Scientist: The surface this minibinder covers on the Hypp6079 protein is largely helical, with nonpolar side chains lying among charged and polar ones.

The target sequence is: MSKRLHRHADCLRVLSKANPKLRKAILSSVPNDLLKSICDCSHNVLSGNIRLTPGQKRGLSRHKNTLRQLSNKKIPLSRKRRTLIQKGGFLSLLLSPIISAITSLFGGRK

The starting binder, 88 residues long, is: SAEEAFYRAAAELGKIIRLAIDPDEEGLVAAVDRILEAVRKGAGLEEIIEAYRELYRKYSGLFSKGLKELFHIYMRKLERLLEEARAQ

Predicted starting complex, target first:
């Protein structure tokens, strides 16, 4: 698991639990390094690096084009931030398996 | 208004901290909940900033690097909004 993901684990947990209003406020304020950690999550899921339940896999497949956009290094972070603010309803679905993987490695919060 | 934006941002910071921290850190949880109560009741803007500064001074050792960064972003926002509210 990357150092960037570990550095932002608490903030990723917050984003996975936040209601839409709080989520948009956080996404509007965060530094680029946190945005890159969300992009890392998208890359890891698309690459098959994260164990997904069948339900998680089905749910995320509906957002495959957005996940590919986030993983595409040629797309500017400013555009990715806007996409996340406007279309970020899938973040809980993306971030939950990542948080579970981080938690199992480090004995994080129960 | 600057004051309305202040209370909104102050509530956001408290909710961020509350979601981020270990619920078993009872002292920290109580401190955050007390600030959120003060924000909901419309406590003075300087009082709220000072409460967050004291919380950070006492408990920042429990914050991840990412949470510290987000805390400072919100504190700068609150300080700016306080100055704007005073200029009104």
């Amino acid at each position: 698991m990357s150092k960037r993901l570990h550095r932002h684990a608490d903030c990723l947990r917050v984003l996975s639990k936040a209601n839409p209003k709080l989520r948009k406020a956080i996404l509007s304020s965060v530094p680029n390094d946190l945005l890159k950690s969300i992009c890392d999550c998208s890359h890891n899921v698309l690459s098959g690096n994260i164990r997904l339940t069948p339900g998680q896999k089905r749910g995320l497949s509906r957002h495959k084009n957005t996940l590919r956009q986030l993983s595409n290094k040629k797309i500017p972070l400013s555009r990715k931030r806007r996409t996340l603010i406007q279309k970020g309803g899938f973040l809980s679905l993306l971030l939950s398996p990542i948080i579970s993987a981080i938690t199992s490695l480090f004995g994080g919060r129960k | 208004s600057a004051e309305e934006a202040f209370y909104r941002a102050a509530a956001e910071l408290g909710k961020i901290i509350r979601l981020a921290i270990d619920p078993d850190e009872e002292g920290l949880v109580a401190a955050v909940d007390r600030i959120l109560e003060a924000v909901r009741k419309g406590a003075g803007l300087e009082e709220i900033i000072e409460a967050y500064r004291e919380l950070y001074r006492k408990y920042s050792g429990l914050f991840s690097k990412g949470l510290k960064e987000l805390f400072h972003i919100y504190m700068r926002k609150l300080e700016r909004l306080l100055e704007e509210a005073r200029a009104q």

How do the two meet?

Colleague: On binder helix 1, E12 lies against target L22 and A25, I16 against target I26, and L19 against target V14 and K17. Binder loop residues I21 and S64 hydrogen-bond to target R109 and D10, respectively, while helix 4 reaches target R7, S29 and P31. All structures and effects on binding here are computed by a model, not measured.

Scientist: Call the best binder so far the template. What does K65→P do to the starting one?

Colleague: It is predicted to be beneficial, and this candidate becomes the template. The lysine rests against target R7, which proline only grazes. Proline may suit the beginning of helix 4, and removing a positive charge beside an arginine may also help.

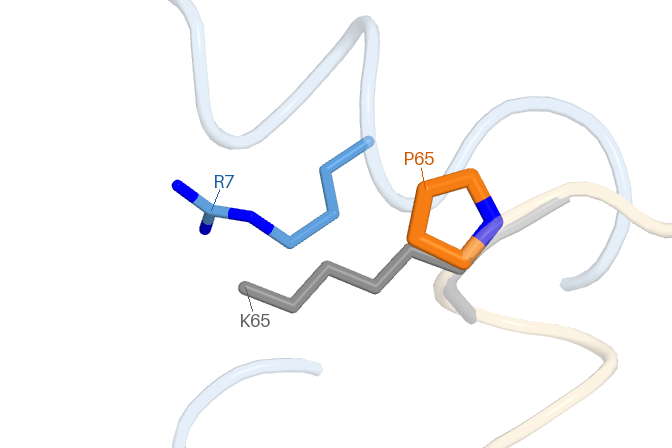
K65→P beside target R7, with the old side chain gray, the new one orange and target residues blue. Here and below, any dashes link polar atoms that lie close in one sampled model; the text follows the consensus of the predictions, so the two can differ.

Scientist: What about I16→E, D22→T and L70→I together?

Colleague: The modelled interface deteriorates sharply. Binder residue 16 leaves target I26 for salt bridges with target R13 and K17, loop residue 22 lets go of target R109, and I70 on helix 4 settles against target C11, V14 and I26. The binder shifts, and its L19 loses target V14 and K17. The salt bridges may not repay the lost nonpolar contact, though no single mutation can be blamed.

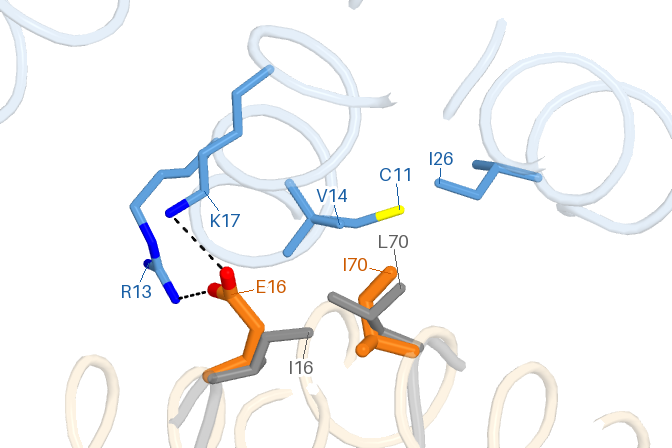
I16→E and L70→I near target C11, R13, V14, K17 and I26, with the old binder laid onto the new pose.

Scientist: And Y74→F, on helix 4?

Colleague: That is disfavored by the calculation. Tyrosine brushes target A25, I26 and S29, whereas phenylalanine, lacking the hydroxyl, sits more firmly against S29. These contacts do not explain the decline.

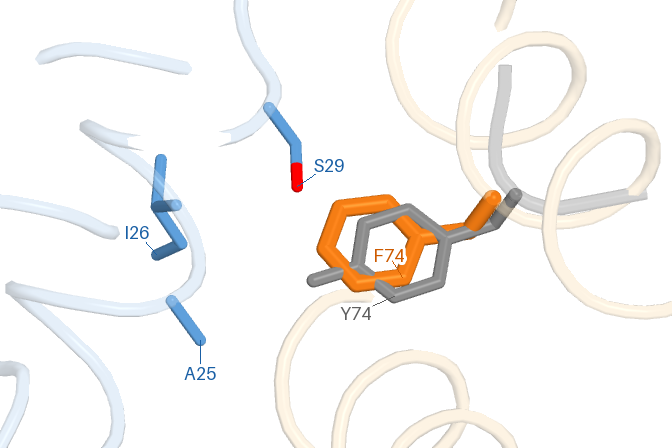
Y74→F with target A25, I26 and S29.

Scientist: How does I16→V fare?

Colleague: It is computed to be strongly unfavorable. Valine keeps the contact with target I26 and also meets target V14, so there is no obvious loss. It is one carbon smaller, however, and I infer that this nonpolar patch is sensitive to how fully it is filled.

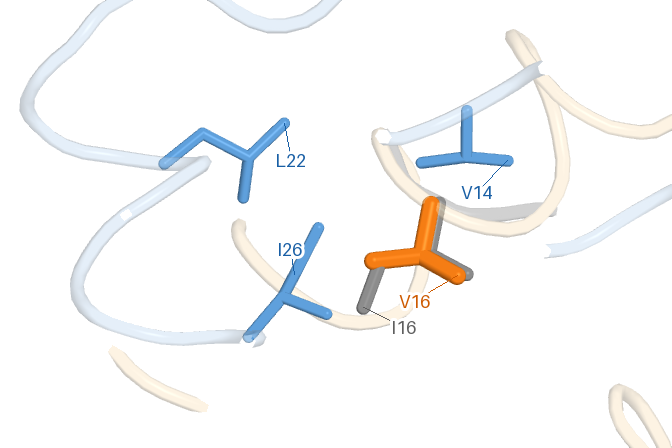
I16→V among target V14, L22 and I26.

Scientist: What happens with I73→L?

Colleague: It is predicted to be neutral, and the template keeps isoleucine. This helix 4 side chain moves from target P31 to target S29. The two isomers are similarly hydrophobic, and one contact seems to stand in for the other.

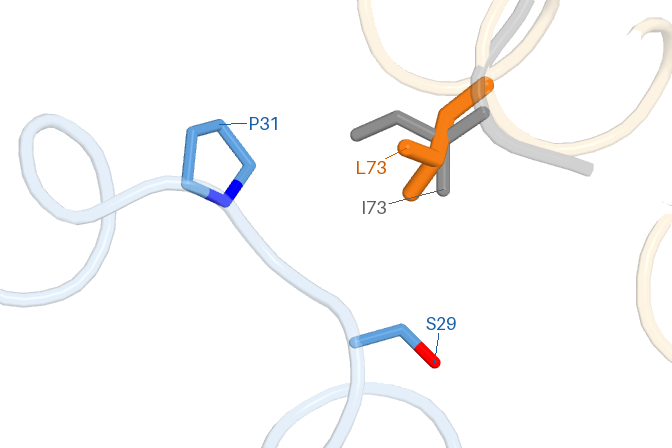
I73→L beside target S29 and P31.

Scientist: Suppose a candidate combines L19→M, D22→E and E69→Y.

Colleague: By the model, it is much less likely to bind. Methionine retains leucine's contacts with target V14 and K17. Binder residue 22 trades target R109 for a salt bridge to target R13, and Y69 on helix 4 covers target V30 as well as P31. Other contacts appear, but binder K77 loses its hydrogen bond to target S29. The cause is unclear, and added contacts evidently guarantee nothing.

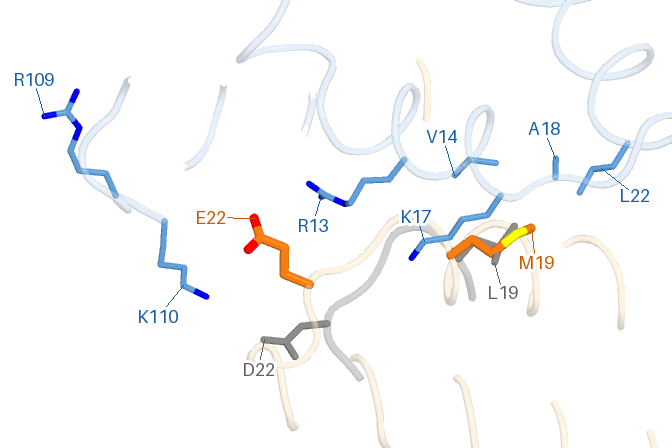
L19→M and D22→E with target residues including R13, V14, K17 and R109.

Scientist: What does the model make of I16→D?

Colleague: It is predicted to be highly deleterious. Isoleucine lies against target I26, but with aspartate the binder cannot be placed reliably. A short, charged side chain probably pays heavily to shed water against such a nonpolar surface.

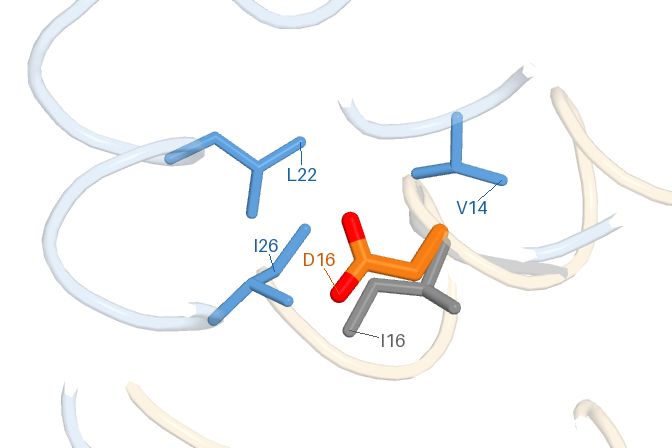
I16→D laid onto the template's pose, near target V14, L22 and I26.

Scientist: And E69→L?

Colleague: The calculation strongly disfavors it. Leucine meets target P31 just as glutamate does, while binder I16 gains target L22 and binder L70 gains target C11. The contacts offer no explanation. One possibility is that a negative charge here suits a target rich in lysine and arginine.

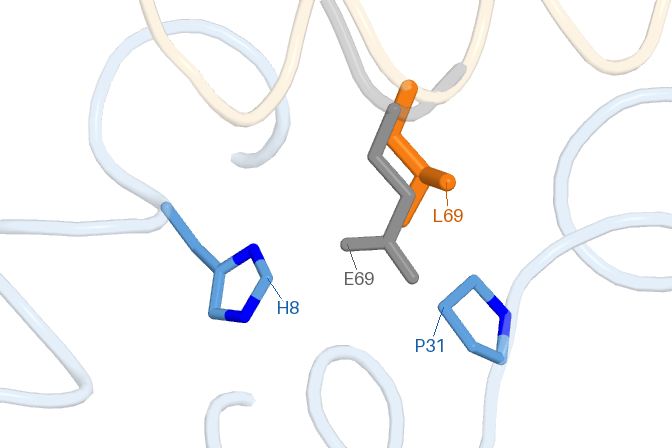
E69→L with target H8 and P31.

Scientist: How about E12→F, L19→F and A20→R, all on helix 1?

Colleague: Together they are computed to be very unfavorable, and no dependable arrangement of the complex emerges. In the template, E12 meets target L22, L19 meets target V14 and K17, and A20 skims target D10, R13 and V14. All the replacements are bulkier, so crowding is plausible, but their effects cannot be separated.

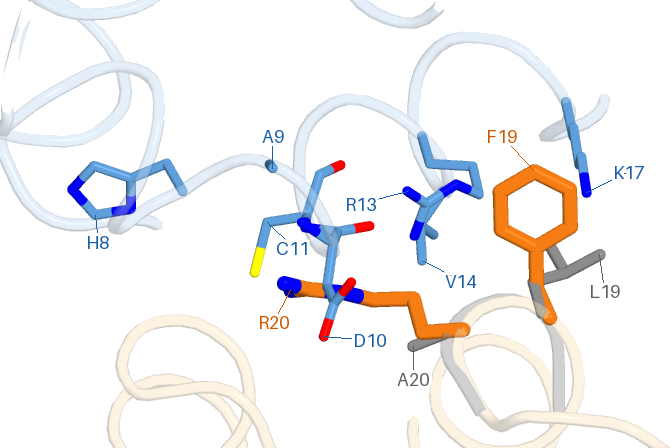
A20→R and L19→F laid onto the template's pose, with target residues including D10, R13, V14 and K17.

Scientist: What comes of E12→R, A20→I, I21→L and S64→N?

Colleague: This candidate is far less likely to bind, by the model, and its placement is too uncertain to read new contacts. The mutations involve the residue beside target L22, the small alanine near target V14, and the loop residues that hydrogen-bond to target R109 and D10. Added positive charge, bulk or disturbed hydrogen bonds could each contribute.

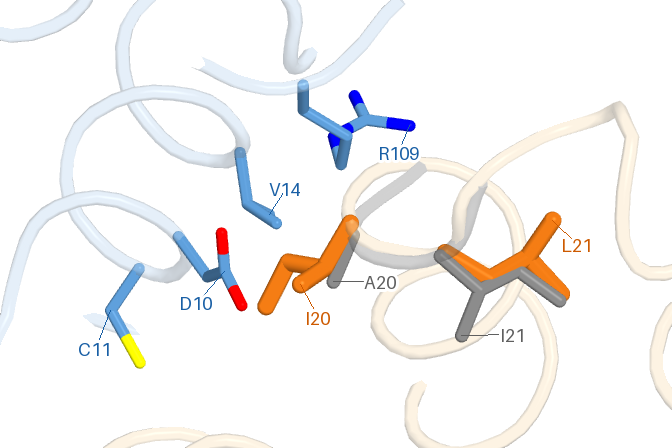
A20→I and I21→L laid onto the template's pose, near target D10, C11, V14 and R109.

Scientist: What does I16→E do by itself?

Colleague: It is predicted to be severely deleterious. Where isoleucine gives a contact with target I26, glutamate leaves the model unsure where the binder sits. Since aspartate does likewise and valine also fares badly, this position seems to need both nonpolar character and adequate size.

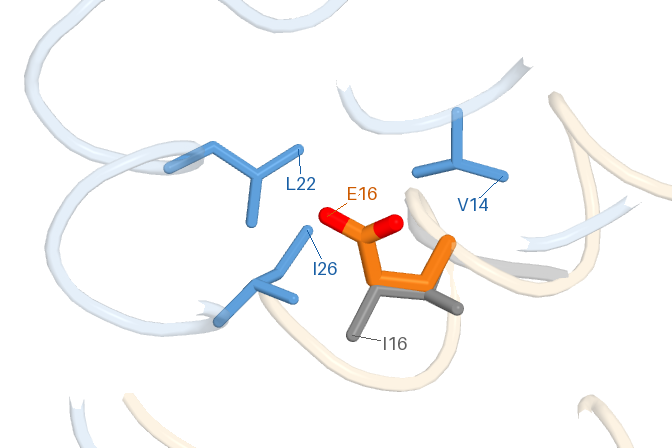
I16→E laid onto the template's pose, among target V14, L22 and I26.

Scientist: And L67→M, on helix 4?

Colleague: The modelled interface improves, so M67 joins P65 in the template. Leucine makes only glancing contact with target C11, and methionine lightly reaches both target D10 and C11. Its longer, flexible chain may fit more easily, though so faint a change is weak evidence.

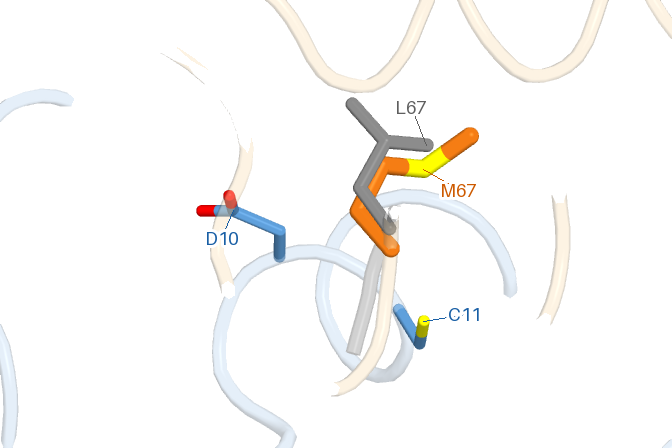
L67→M beside target D10 and C11.

Scientist: What about E12→N, G27→A, E69→N and H72→N?

Colleague: That set is computed to be unfavorable. Binder residue 12 stays against target L22, but residue 69 loosens its hold on target P31, and binder I16 loses a contact it has with target V14 in this template. Binder positions 27 and 72 have no lasting target contact before or after. Losing E69 is a suspect, given the leucine result, but it is not isolated here.

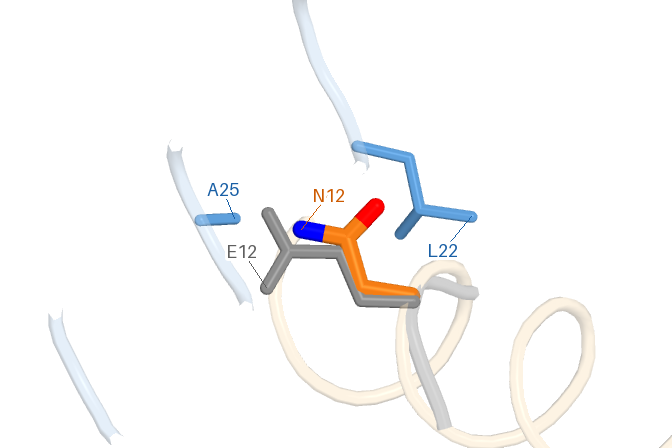
E12→N with target L22 and A25.

Scientist: How does M67→I compare with the template?

Colleague: The modelled interface is about as good as before, so methionine stays. Isoleucine presses on target D10, which methionine only skims, while binder I16 loses target V14. The gain and loss may cancel.

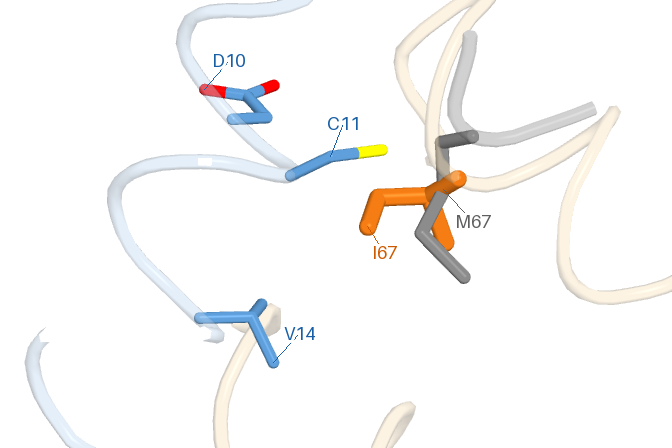
M67→I near target D10, C11 and V14.

Scientist: And if E12→N, K15→E, L28→A and M67→I come together?

Colleague: The calculation favors that candidate, and all four enter the template. Binder N12 keeps target L22, and E15 on helix 1 lies closer against it than lysine does. Binder I67 firms up the contacts with target D10 and C11, although I16 again loses target V14. Position 28, on binder helix 2, makes no steady contact either way. Swapping lysine for glutamate may suit this basic target, but the gain belongs to the group.

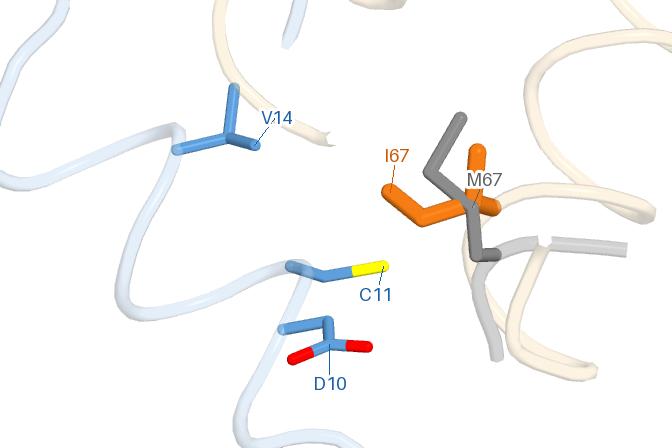
M67→I with target D10, C11 and V14.

Scientist: What is the effect of R8→E, G42→R and Y74→F?

Colleague: They are predicted to be beneficial, and all are carried forward. On binder helix 1, R8 has no stable partner, whereas E8 lies along target K21 and forms a salt bridge with it. Binder F74 turns light contacts into closer ones with target A25 and S29, while loop position 42 remains unengaged. Binder I16 gains target L22, and binder I73 gains target S29, which loses its hydrogen bond to binder K77. The salt bridge is an appealing explanation, since Y74→F alone is disfavored on an earlier template, but that is inference.

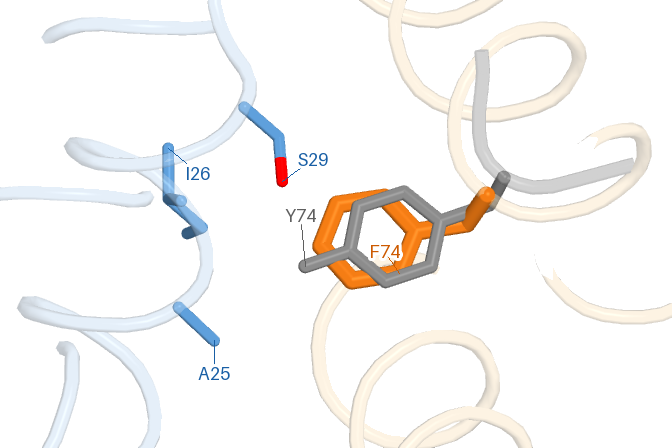
Y74→F beside target A25, I26 and S29.

Scientist: What about E8→R, E15→D, L19→F and A20→G?

Colleague: The modelled interface deteriorates greatly, and the template stands. Binder residue 8 loses its salt bridge to target K21, and D15 forms one instead, leaving target L22. Binder F19 keeps target V14, K17 and A18 and adds L22. The pose shifts, bringing some new contacts, but binder residues 19 to 21 lose their backbone hydrogen bonds to target R109, and binder D22 parts from it too. A bulky ring beside a flexible glycine may unsettle the end of helix 1, although the charge reversal could also matter.

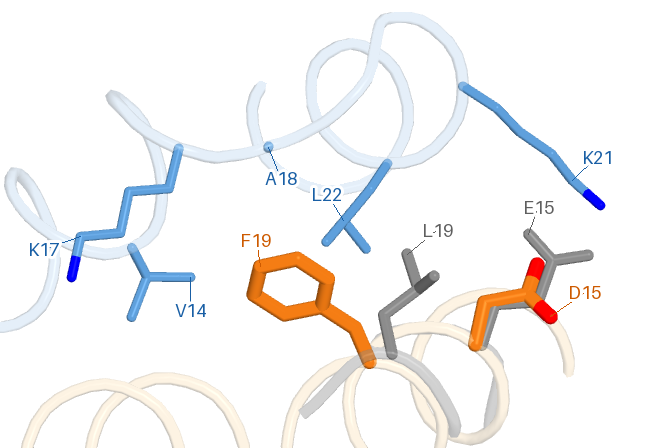
L19→F and E15→D near target V14, K17, A18, K21 and L22, with the old binder laid onto the new pose.

Scientist: Which design comes out best overall?

Colleague: The template carrying R8→E, E12→N, K15→E, L28→A, G42→R, K65→P, L67→I and Y74→F. By the model, it is far more likely to bind than the starting design, and its interface is predicted with confidence.

Its sequence is: SAEEAFYEAAANLGEIIRLAIDPDEEGAVAAVDRILEAVRKRAGLEEIIEAYRELYRKYSGLFSPGIKELFHIFMRKLERLLEEARAQ

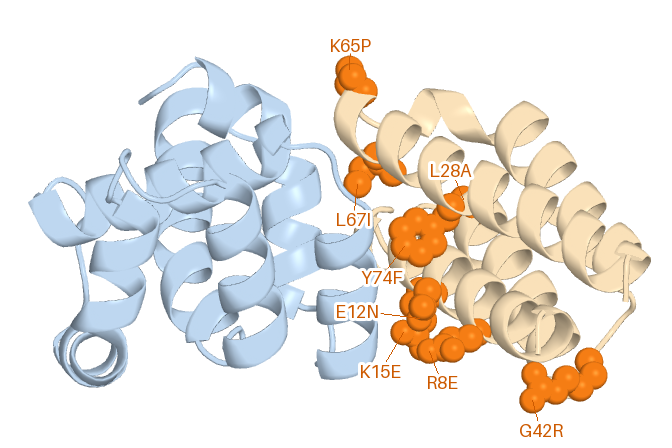
The whole final complex, with the target pale blue, the binder pale orange and side chains that differ from the start as orange spheres.

Scientist: So what does this target want from a binder?

Colleague: The predictions favor a nonpolar center on helix 1, with I16 against target L22 and I26, and L19 against target V14, K17 and A18. Polar and acidic side chains flank it: N12 and E15 lie on target L22, and E8 pairs with target K21. The backbone of binder residues 19 to 21 holds target R109, and the small, polar S64 hydrogen-bonds to target D10.

On helix 4, they favor proline at 65, methionine or isoleucine at 67 near target D10 and C11, and glutamate at 69 beside target P31. Hydrophobic binder residues 70, 73 and 74 cover target C11, A25 and S29. Leucine is tolerated at 73, and phenylalanine at 74 is favored only in combination with other mutations.

The calculations argue most directly against a smaller or acidic side chain at binder position 16, and against leucine at 69. Every candidate that replaces binder L19, A20 or D22 is also strongly disfavored, though always alongside other mutations, so those warnings are less specific.